Side-chain chemistry in a nanobody against a DUF2384 protein

The target was a DUF2384 domain-containing protein from Actinomycetota, possibly a single domain of a larger chain. Its site was mostly helical, with hydrophobic side chains interspersed among polar and charged ones.

Target sequence: MATLLEHLYEGGVVDTADLARVSETNPRSVARWRSKESKPRREAEDRLLELRAVVDLTRTVMSDDAARFWMRSPNPDLGYDKPLDLVAAGQYQRVVDLLLALAEGVTA

Starting nanobody (VHH, 123 residues): QVQLQESGGGLVQAGSSLRLACAATGSTSGIVIMGWYRQAPGKQRGMVAIILSNGFAIYADSVKGRFTISRDNAKNTVYLQMNSLKPEDTATYYCHARKQLSPGLFPNFEAYWGQGTQVTVSS

In silico complex, binder last:
């Protein structure tokens, strides 16, 4: 768990408020997870793993600065939803699919 | 140029396992994503599993818990271990790689594909 949170904070793409929203808890609970005073329940951990997939992939296909903006911007390819809102709504696979489409290049 | 060569496909019964391998050769520096896509007849090609340069793996929901992607960096090879195969997994499986061509806020990438290997799972 500590390693998962450390990876999520890398690059500054998401913050504690984002983690709280995605895991359906409050920032105080996230702070206790971060300080190792408690551990998230299975459901919250699963949501954080979904967020990590999106964050790590976003950071692979764009710079950290671009990723911070992209995650919070309404996206026409997502019906004008924000990518972070879709992850919080449990629709992270749509965001993964879009990121892979964005990284698509010239076929060799 | 990057060349991708798949191996390991075949015809198996439901519940069986298969292991696919994909070797990357050529100018492989700059590859940031490797993995597997599949395409069944009448369907669009879809992601099955990818592995990022940091080693983190991402899976389609339909294969989580059954498939495992891994990488042998010494051989520039990725593997897909497919357990508990179902008829719904029947498809042509394509090795895929994405190479970063340029730095920047939104880098450009080049996609590479293997020729495909058939996996058929009978009931």
């Amino acid at each position: 768990m500590a390693t998962l949170l450390e990876h999520l904070y890398e690059g500054g793409v998401v913050d504690t408020a984002d983690l709280a929203r995605v895991s359906e808890t409050n920032p105080r609970s996230v702070a206790r997870w971060r300080s190792k005073e408690s551990k998230p329940r299975r459901e919250a951990e699963d949501r954080l793993l979904e967020l990590r997939a999106v964050v790590d992939l976003t950071r692979t296909v764009m710079s950290d600065d671009a990723a911070r903006f992209w995650m919070r911007s309404p996206n026409p390819d997502l019906g004008y939803d924000k990518p972070l809102d879709l992850v919080a709504a449990g629709q992270y696979q749509r965001v993964v699919d879009l990121l892979l489409a964005l990284a698509e290049g010239v076929t060799a | 140029q990057v060349q991708l060569q798949e191996s390991g496909g075949g015809l198996v019964q439901a519940g069986s396992s298969l292991r696919l391998a994909c070797a990357a050769t050529g100018s492989t520096s700059g590859i940031v994503i490797m993995g597997w896509y599949r395409q069944a007849p009448g369907k669009q090609r879809g992601m099955v599993a990818i592995i990022l340069s940091n080693g983190f793996a991402i899976y389609a929901d339909s294969v989580k818990g059954r498939f495992t992607i891994s990488r042998d960096n010494a051989k520039n090879t990725v593997y897909l271990q497919m357990n508990s195969l179902k008829p719904e997994d029947t498809a042509t499986y394509y090795c895929h790689a994405r190479k970063q061509l340029s730095p920047g806020l939104f880098p450009n990438f080049e996609a590479y594909w293997g020729q495909g290997t058939q996996v058929t799972v009978s009931s």

Numbering ran sequentially along each chain and followed no antibody scheme. In the starting design, the binder's CDR2 lay across target Arg52 to Leu57 and reached Gln93 and Val96, while CDR1 touched target Thr60. CDR3 met target Val61 to Ala66 and the C-terminal stretch from Leu100 onward.

All structures and effects of sequence changes were inferred by computation, and none was measured. Every substitution was in the binder, and each mutant was made from, and compared with, the best design so far.

Mutant 1. The substitutions p.Phe109Leu and p.Glu110Val fell in CDR3, where Phe109 had rested on target Val61 and Ala103, and Glu110 had grazed target Gly105 and Val106. With both included, the binder was predicted to track the starting design closely, and neither was kept. Leu109 retained the same partners and Val110 found no lasting one, although binder Leu105 left target Ala66. A smaller hydrophobic residue apparently could serve at 109.

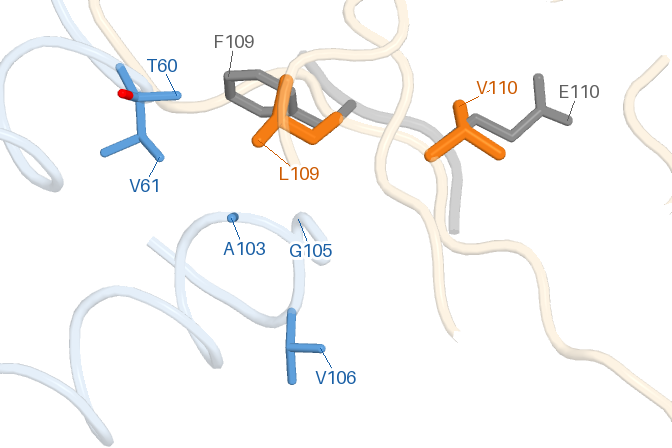
The substitutions p.Phe109Leu and p.Glu110Val near target Val61, Ala103 and Val106, with old side chains gray, new ones orange and target residues blue. Each close-up shows one of several predicted models, with close polar atoms joined by dashes; some don't hold up in repeat predictions, and the text doesn't count them.

Mutant 2. Here p.Phe56Asp accompanied p.Leu105Phe. Phe56 in CDR2 had covered target Arg52, Ala53 and Asp56, while Leu105 in CDR3 had touched target Ala66 and shared a backbone hydrogen bond with target Ser63. The pair was expected to make binding weaker and was dropped. Phe105 kept those contacts and added target Asp65. The new aspartate formed a salt bridge with target Arg52 but sat near the target's own Asp56, so repulsion and lost ring packing may have outweighed the gains.

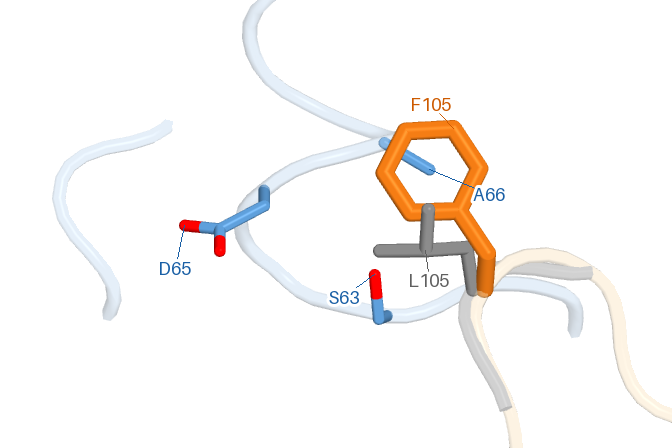
The substitution p.Leu105Phe beside target Ser63, Asp65 and Ala66.

Mutant 3. The substitutions p.Leu52Ile and p.Phe106Leu altered a CDR2 leucine lying on target Asp56 and Leu57 and a CDR3 ring lying on target Met62 and Ala66. The model estimated that they diminished binding, so they were set aside. Ile52 no longer reached target Leu57, Leu106 only brushed target Val61, and the backbone bond to target Ser63 disappeared. Both replacements were hydrophobic, which suggested that shape and reach mattered too.

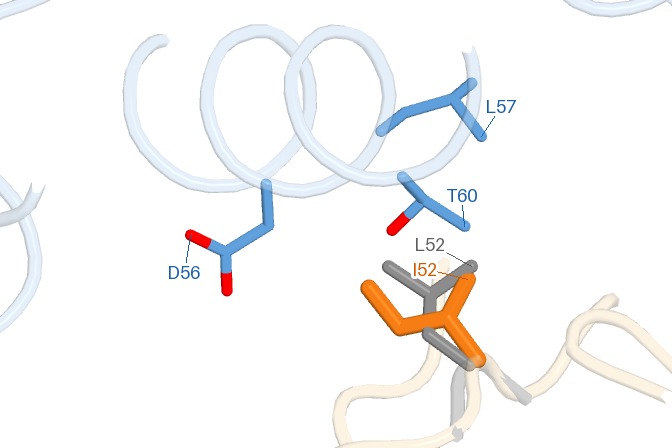
The substitution p.Leu52Ile with target Asp56, Leu57 and Thr60.

Mutant 4. This mutant combined p.Phe56His, at the ring over target Arg52, Ala53 and Asp56, with p.Pro107Ile, at a CDR3 proline in slight contact with target Val61 and Met62. With these introduced, predicted affinity fell sharply, and they were discarded. The complex could not be modelled reliably, so no contacts were available to explain the loss or assign it to either substitution.

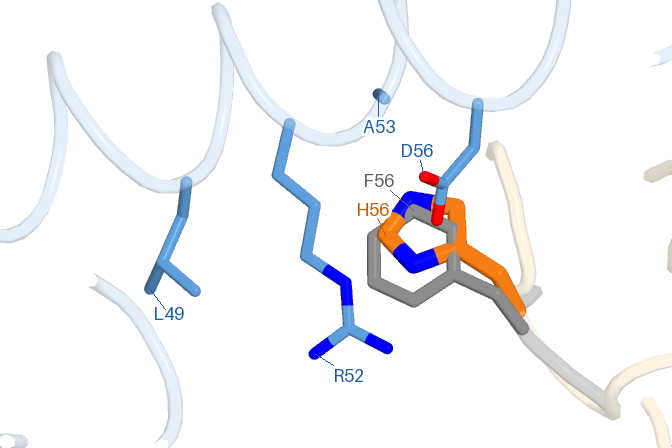
The substitution p.Phe56His near target Arg52, Ala53 and Asp56.

Mutant 5. The substitutions p.Tyr59Leu and p.Ala111Val affected residues that had bound through their backbones, Tyr59 in CDR2 to target Gln93 and Ala111 in CDR3 to target Val106 and Ala108. For this variant, the computed strength of binding shrank, and it was not retained. Leu59 preserved its hydrogen bond, but Val111 lost the backbone pairing, and binder residues 105 and 106 lost contacts with target Met62, Ser63 and Ala66. The branched valine may have displaced CDR3.

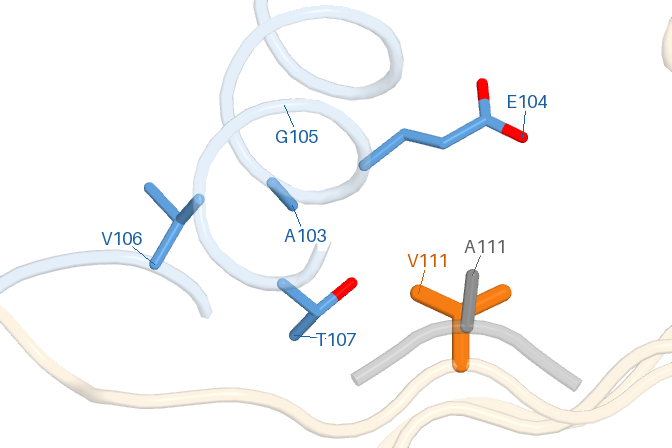
The substitution p.Ala111Val beside target Ala103 through Thr107.

Mutant 6. Next, p.Tyr59Lys was paired with p.Tyr112Trp. Tyr59 had made the backbone bond to target Gln93, and Tyr112 in CDR3 had leaned on target Ala108. Carrying both, the binder was predicted to underperform the best design so far, which stayed in place. Both contacts survived, and binder Arg98 and Pro107 even gained others, so the contacts did not account for the decline.

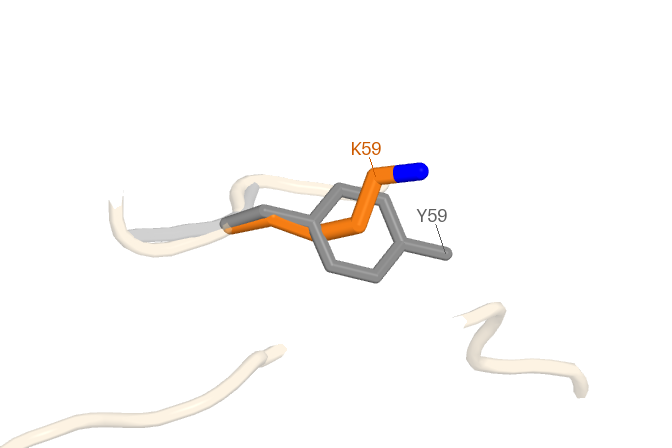
The substitution p.Tyr59Lys, with no target residue near enough to be drawn.

Mutant 7. The substitution p.Ile58Leu changed a CDR2 residue nestled among target Ala53, Leu57 and Val96, and p.Phe106Leu changed the ring on target Met62 and Ala66. Adding them was expected to make binding much weaker, and neither was kept. No dependable arrangement of the complex emerged. Mutant 3 had also carried Leu106 and declined less, which hinted that leucine fitted poorly at 58, although the accompanying substitutions differed.

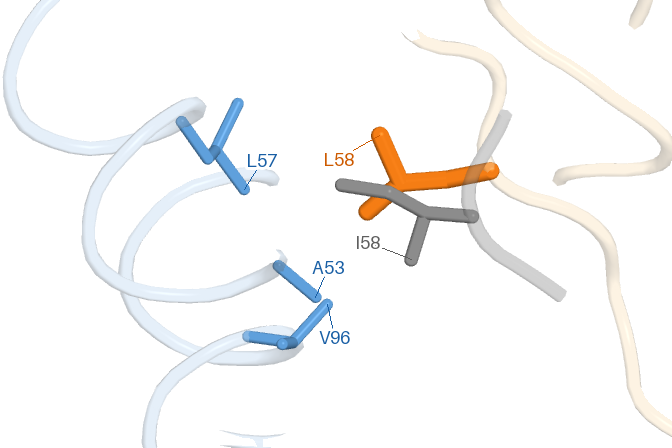
The substitution p.Ile58Leu among target Ala53, Leu57 and Val96.

Mutant 8. In CDR3, p.Phe106Trp enlarged the ring on target Met62 and Ala66, while p.Tyr112Arg put a charge where tyrosine had touched target Ala108. The model estimated that the pair diminished binding, and it was dropped. Trp106 kept its partners and reached target Trp70, Arg112 still touched target Ala108, and binder Pro107 settled on target Met62. The added contacts left the loss unexplained.

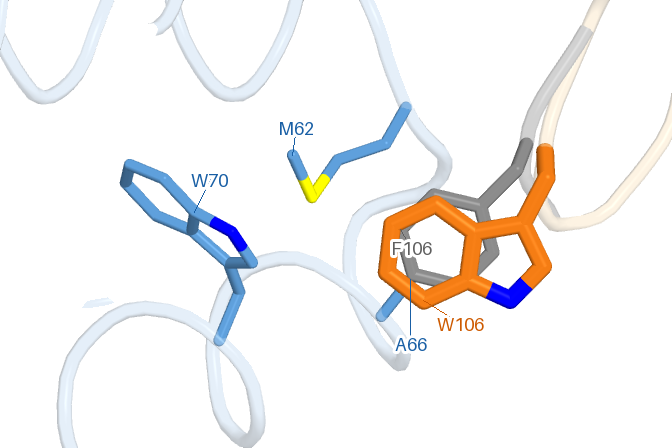
The substitution p.Phe106Trp with target Met62, Ala66 and Trp70.

Mutant 9. The substitutions p.Phe56Val and p.Phe109Leu removed the rings lying on target Arg52, Ala53 and Asp56 and on target Val61 and Ala103, respectively. With both introduced, modelled affinity fell, and the starting design remained the best so far. Leu109 held its contacts, but Val56 fell short of target Asp56. Binder Asp61 also lost its hydrogen bond to target Tyr92, and binder Leu105 let go of target Ser63 and Ala66. Since mutant 1 had tolerated Leu109, the small valine was the likelier cause.

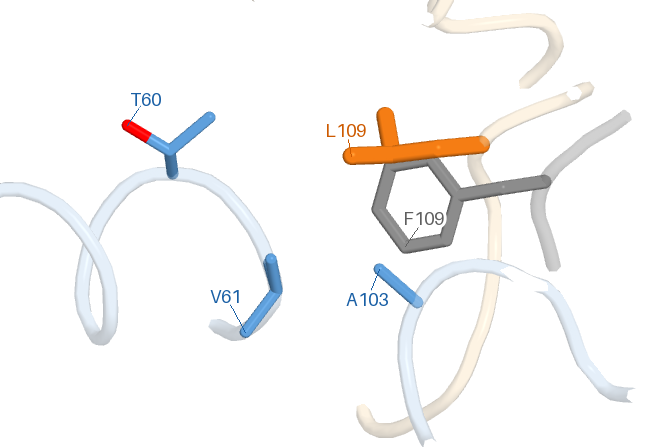
The substitution p.Phe109Leu near target Thr60, Val61 and Ala103.

Mutant 10. Here p.Val32Met came with p.Arg98Gly. Val32 in CDR1 had touched target Thr60, while Arg98 in CDR3 had lain against target Leu100 and Ala103 and hydrogen-bonded to the Leu100 backbone. The predicted strength of binding shrank, and the variant was set aside. Met32 still met target Thr60, but Gly98 scarcely reached target Ala103, and CDR3 traded contacts at target Met62, Ser63 and Ala66 for others at Leu102 and Glu104. Removing the side chain at 98 may have left a gap and loosened the loop.

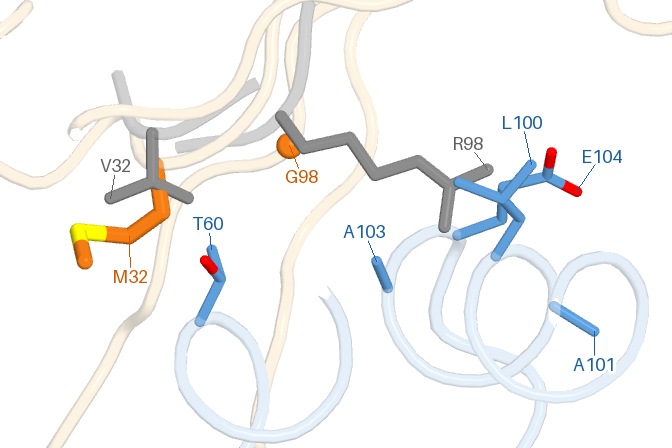
The substitutions p.Arg98Gly and p.Val32Met with target Thr60, Leu100 and Ala103.

Mutant 11. The substitutions p.Phe56Tyr and p.Phe109Tyr added a hydroxyl to each of two rings, one on target Arg52, Ala53 and Asp56 and the other on target Val61 and Ala103. With these included, the binder was predicted to underperform the best design so far by a wide margin, and they were discarded. Both rings kept their partners, and Tyr109 gained hydrogen bonds to the backbone of target Thr60 and Val61. The contacts showed no obvious fault, though burying a hydroxyl can cost more in lost hydration than its new bonds repay.

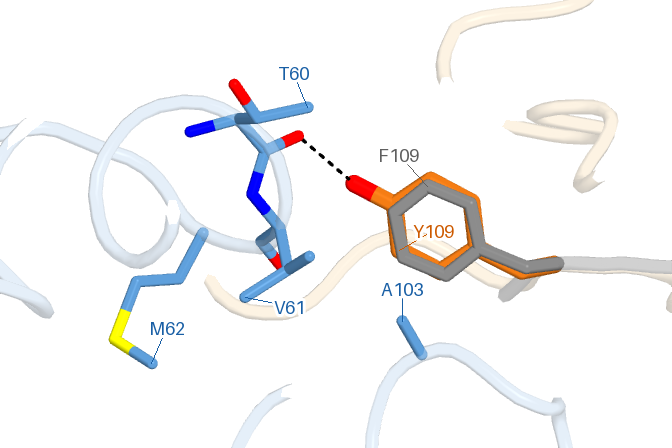
The substitution p.Phe109Tyr beside target Thr60, Val61, Met62 and Ala103.

Mutant 12. In CDR3, p.Arg98Ile replaced the arginine bonded to target Leu100 and lying on Ala103, and p.Pro107Lys replaced the proline that skimmed target Val61 and Met62. Adding them was expected to make binding tighter, and this became the best design so far. Ile98 touched target Ala103, while Lys107 had no persistent partner. Binder His96 and Ala111 now engaged target Glu104, His96 with a hydrogen bond, although CDR3 lost its hold on target Ser63 and Ala66. An uncharged side chain may have suited the nonpolar surface near 98, or removing proline may have let the loop resettle; the effects were not separable.

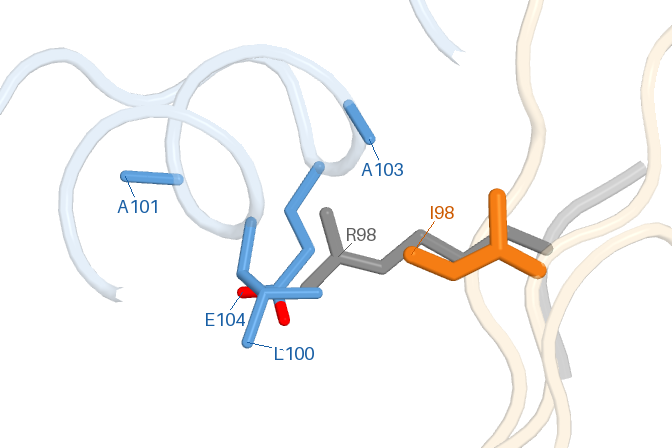
The substitution p.Arg98Ile near target Leu100, Ala103 and Glu104.

Mutant 13. On this new background, p.Ile50Leu changed a CDR2 residue resting on target Leu100, and p.Phe109Tyr changed the ring on target Val61 and Ala103. The model estimated that they greatly diminished binding, so neither was kept. Leu50 stayed on target Leu100, while Tyr109 again bonded to the backbone of target Thr60 and Val61 and exchanged Ala103 for Val106. Binder Ile58 and Asp61 lost packing on target Val96 and Gln93, respectively. A second large decline with Tyr109 cast suspicion on its hydroxyl, though it was never tested alone.

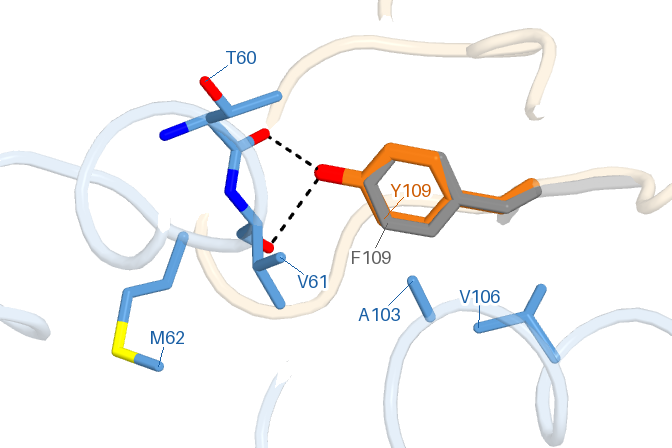
The substitution p.Phe109Tyr with target Thr60, Val61, Ala103 and Val106.

Mutant 14. The substitution p.Leu52Phe put a ring where leucine had met target Asp56 and Leu57, and p.Phe109Ile removed the ring from target Val61 and Ala103. With both introduced, computed affinity fell steeply, and they were dropped. Each position kept its partners, and a few contacts appeared elsewhere. However, binder Asn54 lost its hydrogen bond to target Asp56, binder Val32 left target Thr60, and binder Ile58 left target Val96. The bulkier Phe52 may have pushed these neighbors away.

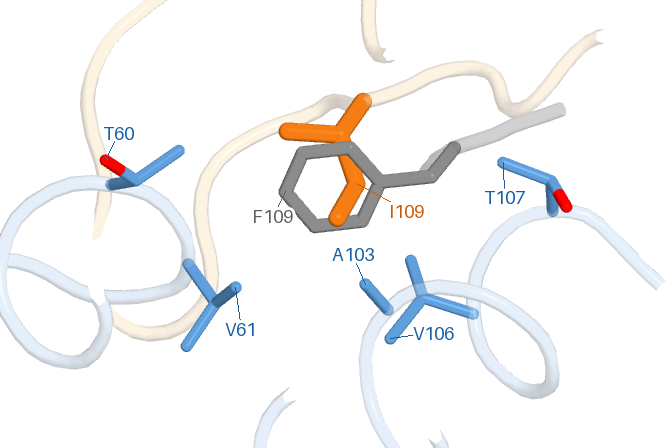
The substitution p.Phe109Ile near target Val61, Ala103 and Val106.

Mutant 15. The substitutions p.Leu105Trp and p.Glu110Arg changed CDR3 residues that had no stable target contact in the best design so far. For this variant, the predicted strength of binding grew, and both were carried forward. Trp105 lay on target Asp65 and Ala66 and restored the backbone bond to Ser63. Binder Phe106 reached target Trp70, and binder Lys107 touched target Thr60 and paired its backbone with that of target Val61. The broad indole plausibly anchored the loop. Arg110 found no steady partner, but its charge reversal could also have helped near this acidic surface.

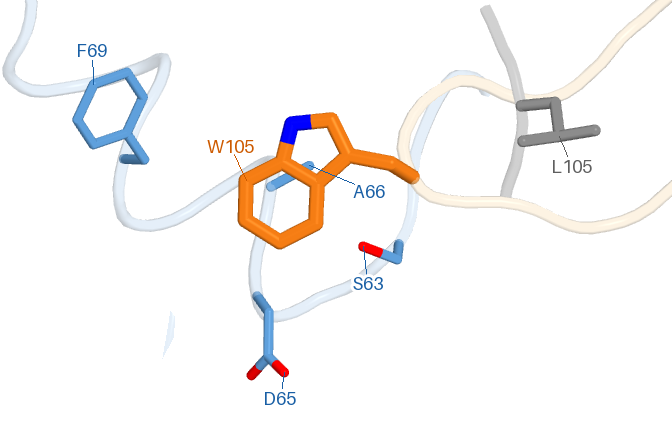
The substitution p.Leu105Trp beside target Ser63, Asp65, Ala66 and Phe69, with the old binder laid onto the new pose.

Mutant 16. Here p.Ile50Thr altered the residue on target Leu100, and p.Gly104Asn altered a CDR3 glycine lightly touching target Met62 and Ser63. With both included, the binder was predicted to underperform the best design so far, and they were set aside. Thr50 hardly reached target Leu100, though binder Ile33 now touched it, and Asn104 had no lasting partner. Binder Trp105 lost target Ser63 and Asp65, and binder Phe106 lost target Trp70. Threonine was perhaps too small and polar, and the loop may have needed glycine's flexibility.

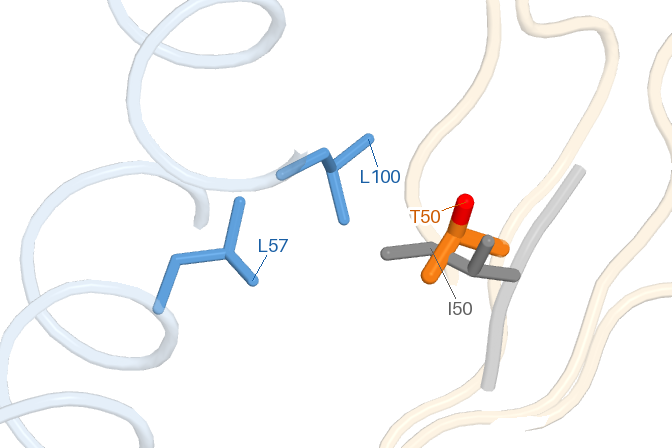
The substitution p.Ile50Thr with target Leu57 and Leu100.

Mutant 17. The substitutions p.Ile58Val and p.Trp105Ile shortened the side chains lying on target Ala53, Leu57 and Val96 and on target Asp65 and Ala66, respectively. Adding them was expected to make binding far weaker, and they were discarded. Val58 missed target Leu57, Ile105 retained only the backbone bond to target Ser63, and binder Phe106 left target Trp70. The backbone bond alone seemed unable to replace the indole's packing.

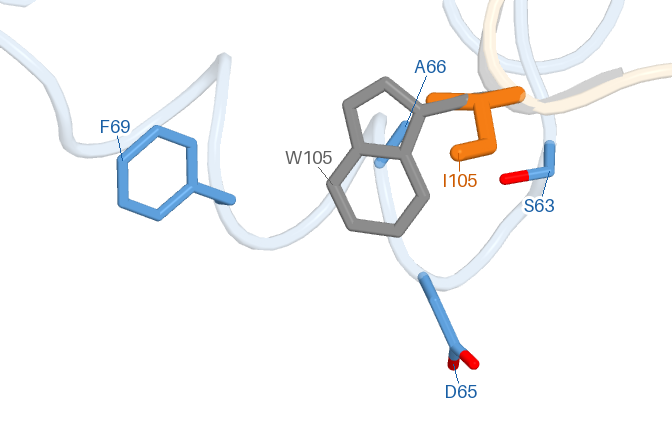
The substitution p.Trp105Ile beside target Ser63, Asp65 and Ala66.

Mutant 18. This mutant joined p.Ile58Val, again at the residue among target Ala53, Leu57 and Val96, with p.Phe106Val, at the ring now on target Met62 and Trp70. The model estimated that the pair diminished binding, and it was not kept. Val58 again missed target Leu57, and Val106 merely grazed target Val61 and Met62. Mutant 17 had shared Val58 and fallen further, suggesting that isoleucine at 105 cost more than valine at 106.

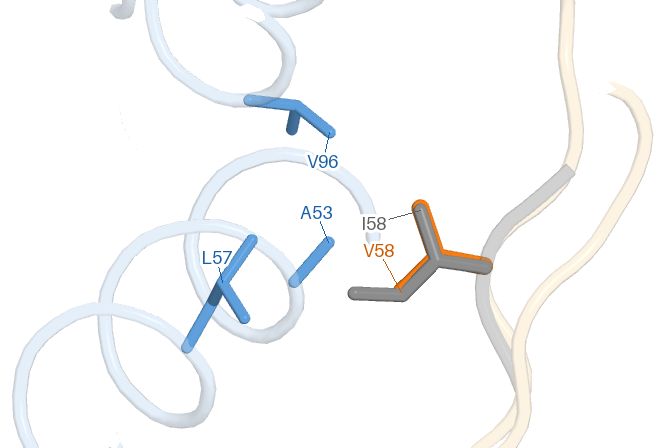
The substitution p.Ile58Val among target Ala53, Leu57 and Val96.

The best design overall was mutant 15, which carried p.Arg98Ile, p.Leu105Trp, p.Pro107Lys and p.Glu110Arg. It was predicted to bind far better than the starting design, and its interface was modelled with confidence.

Final sequence: QVQLQESGGGLVQAGSSLRLACAATGSTSGIVIMGWYRQAPGKQRGMVAIILSNGFAIYADSVKGRFTISRDNAKNTVYLQMNSLKPEDTATYYCHAIKQLSPGWFKNFRAYWGQGTQVTVSS

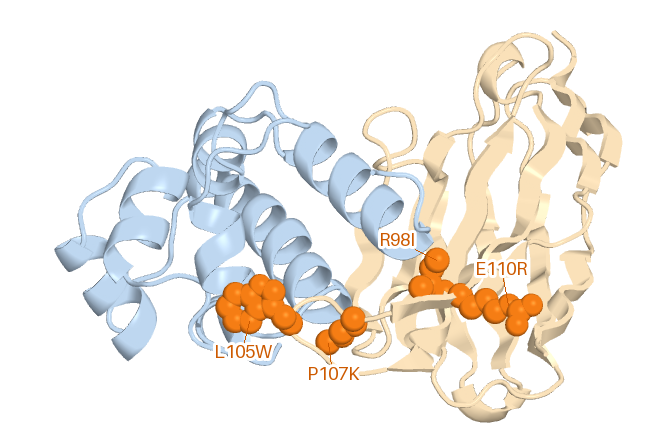
The whole final complex, with the target pale blue, the binder pale orange and side chains that differ from the start as orange spheres.

Because substitutions came in pairs, preferences at single positions remained inferences. In CDR2, the predictions favored keeping closely fitted hydrophobic side chains: Ile50 on target Leu100, Leu52 on target Asp56 and Leu57, Phe56 on target Arg52 and Ala53, and Ile58 among target Ala53, Leu57 and Val96. Hydrogen bonds complemented them in the final model, from binder Asn54 to target Asp56, binder Asp61 and Lys64 to target Tyr92, and binder Tyr37 and His96 to target Glu104.

In CDR3, the predictions favored tryptophan at 105 over target Asp65 and Ala66, phenylalanine at 106 against target Met62 and Trp70, and isoleucine at 98 on target Ala103. They also favored a lysine at 107 lying along target Thr60 to Met62, and phenylalanine at 109 on target Val61 and Ala103, where leucine seemed tolerable. They disfavored designs with shrunken side chains at these hydrophobic contacts, extra bulk at 52, tyrosine at 109, or an acidic residue beside target Asp56, even when a new hydrogen bond or salt bridge came with the change.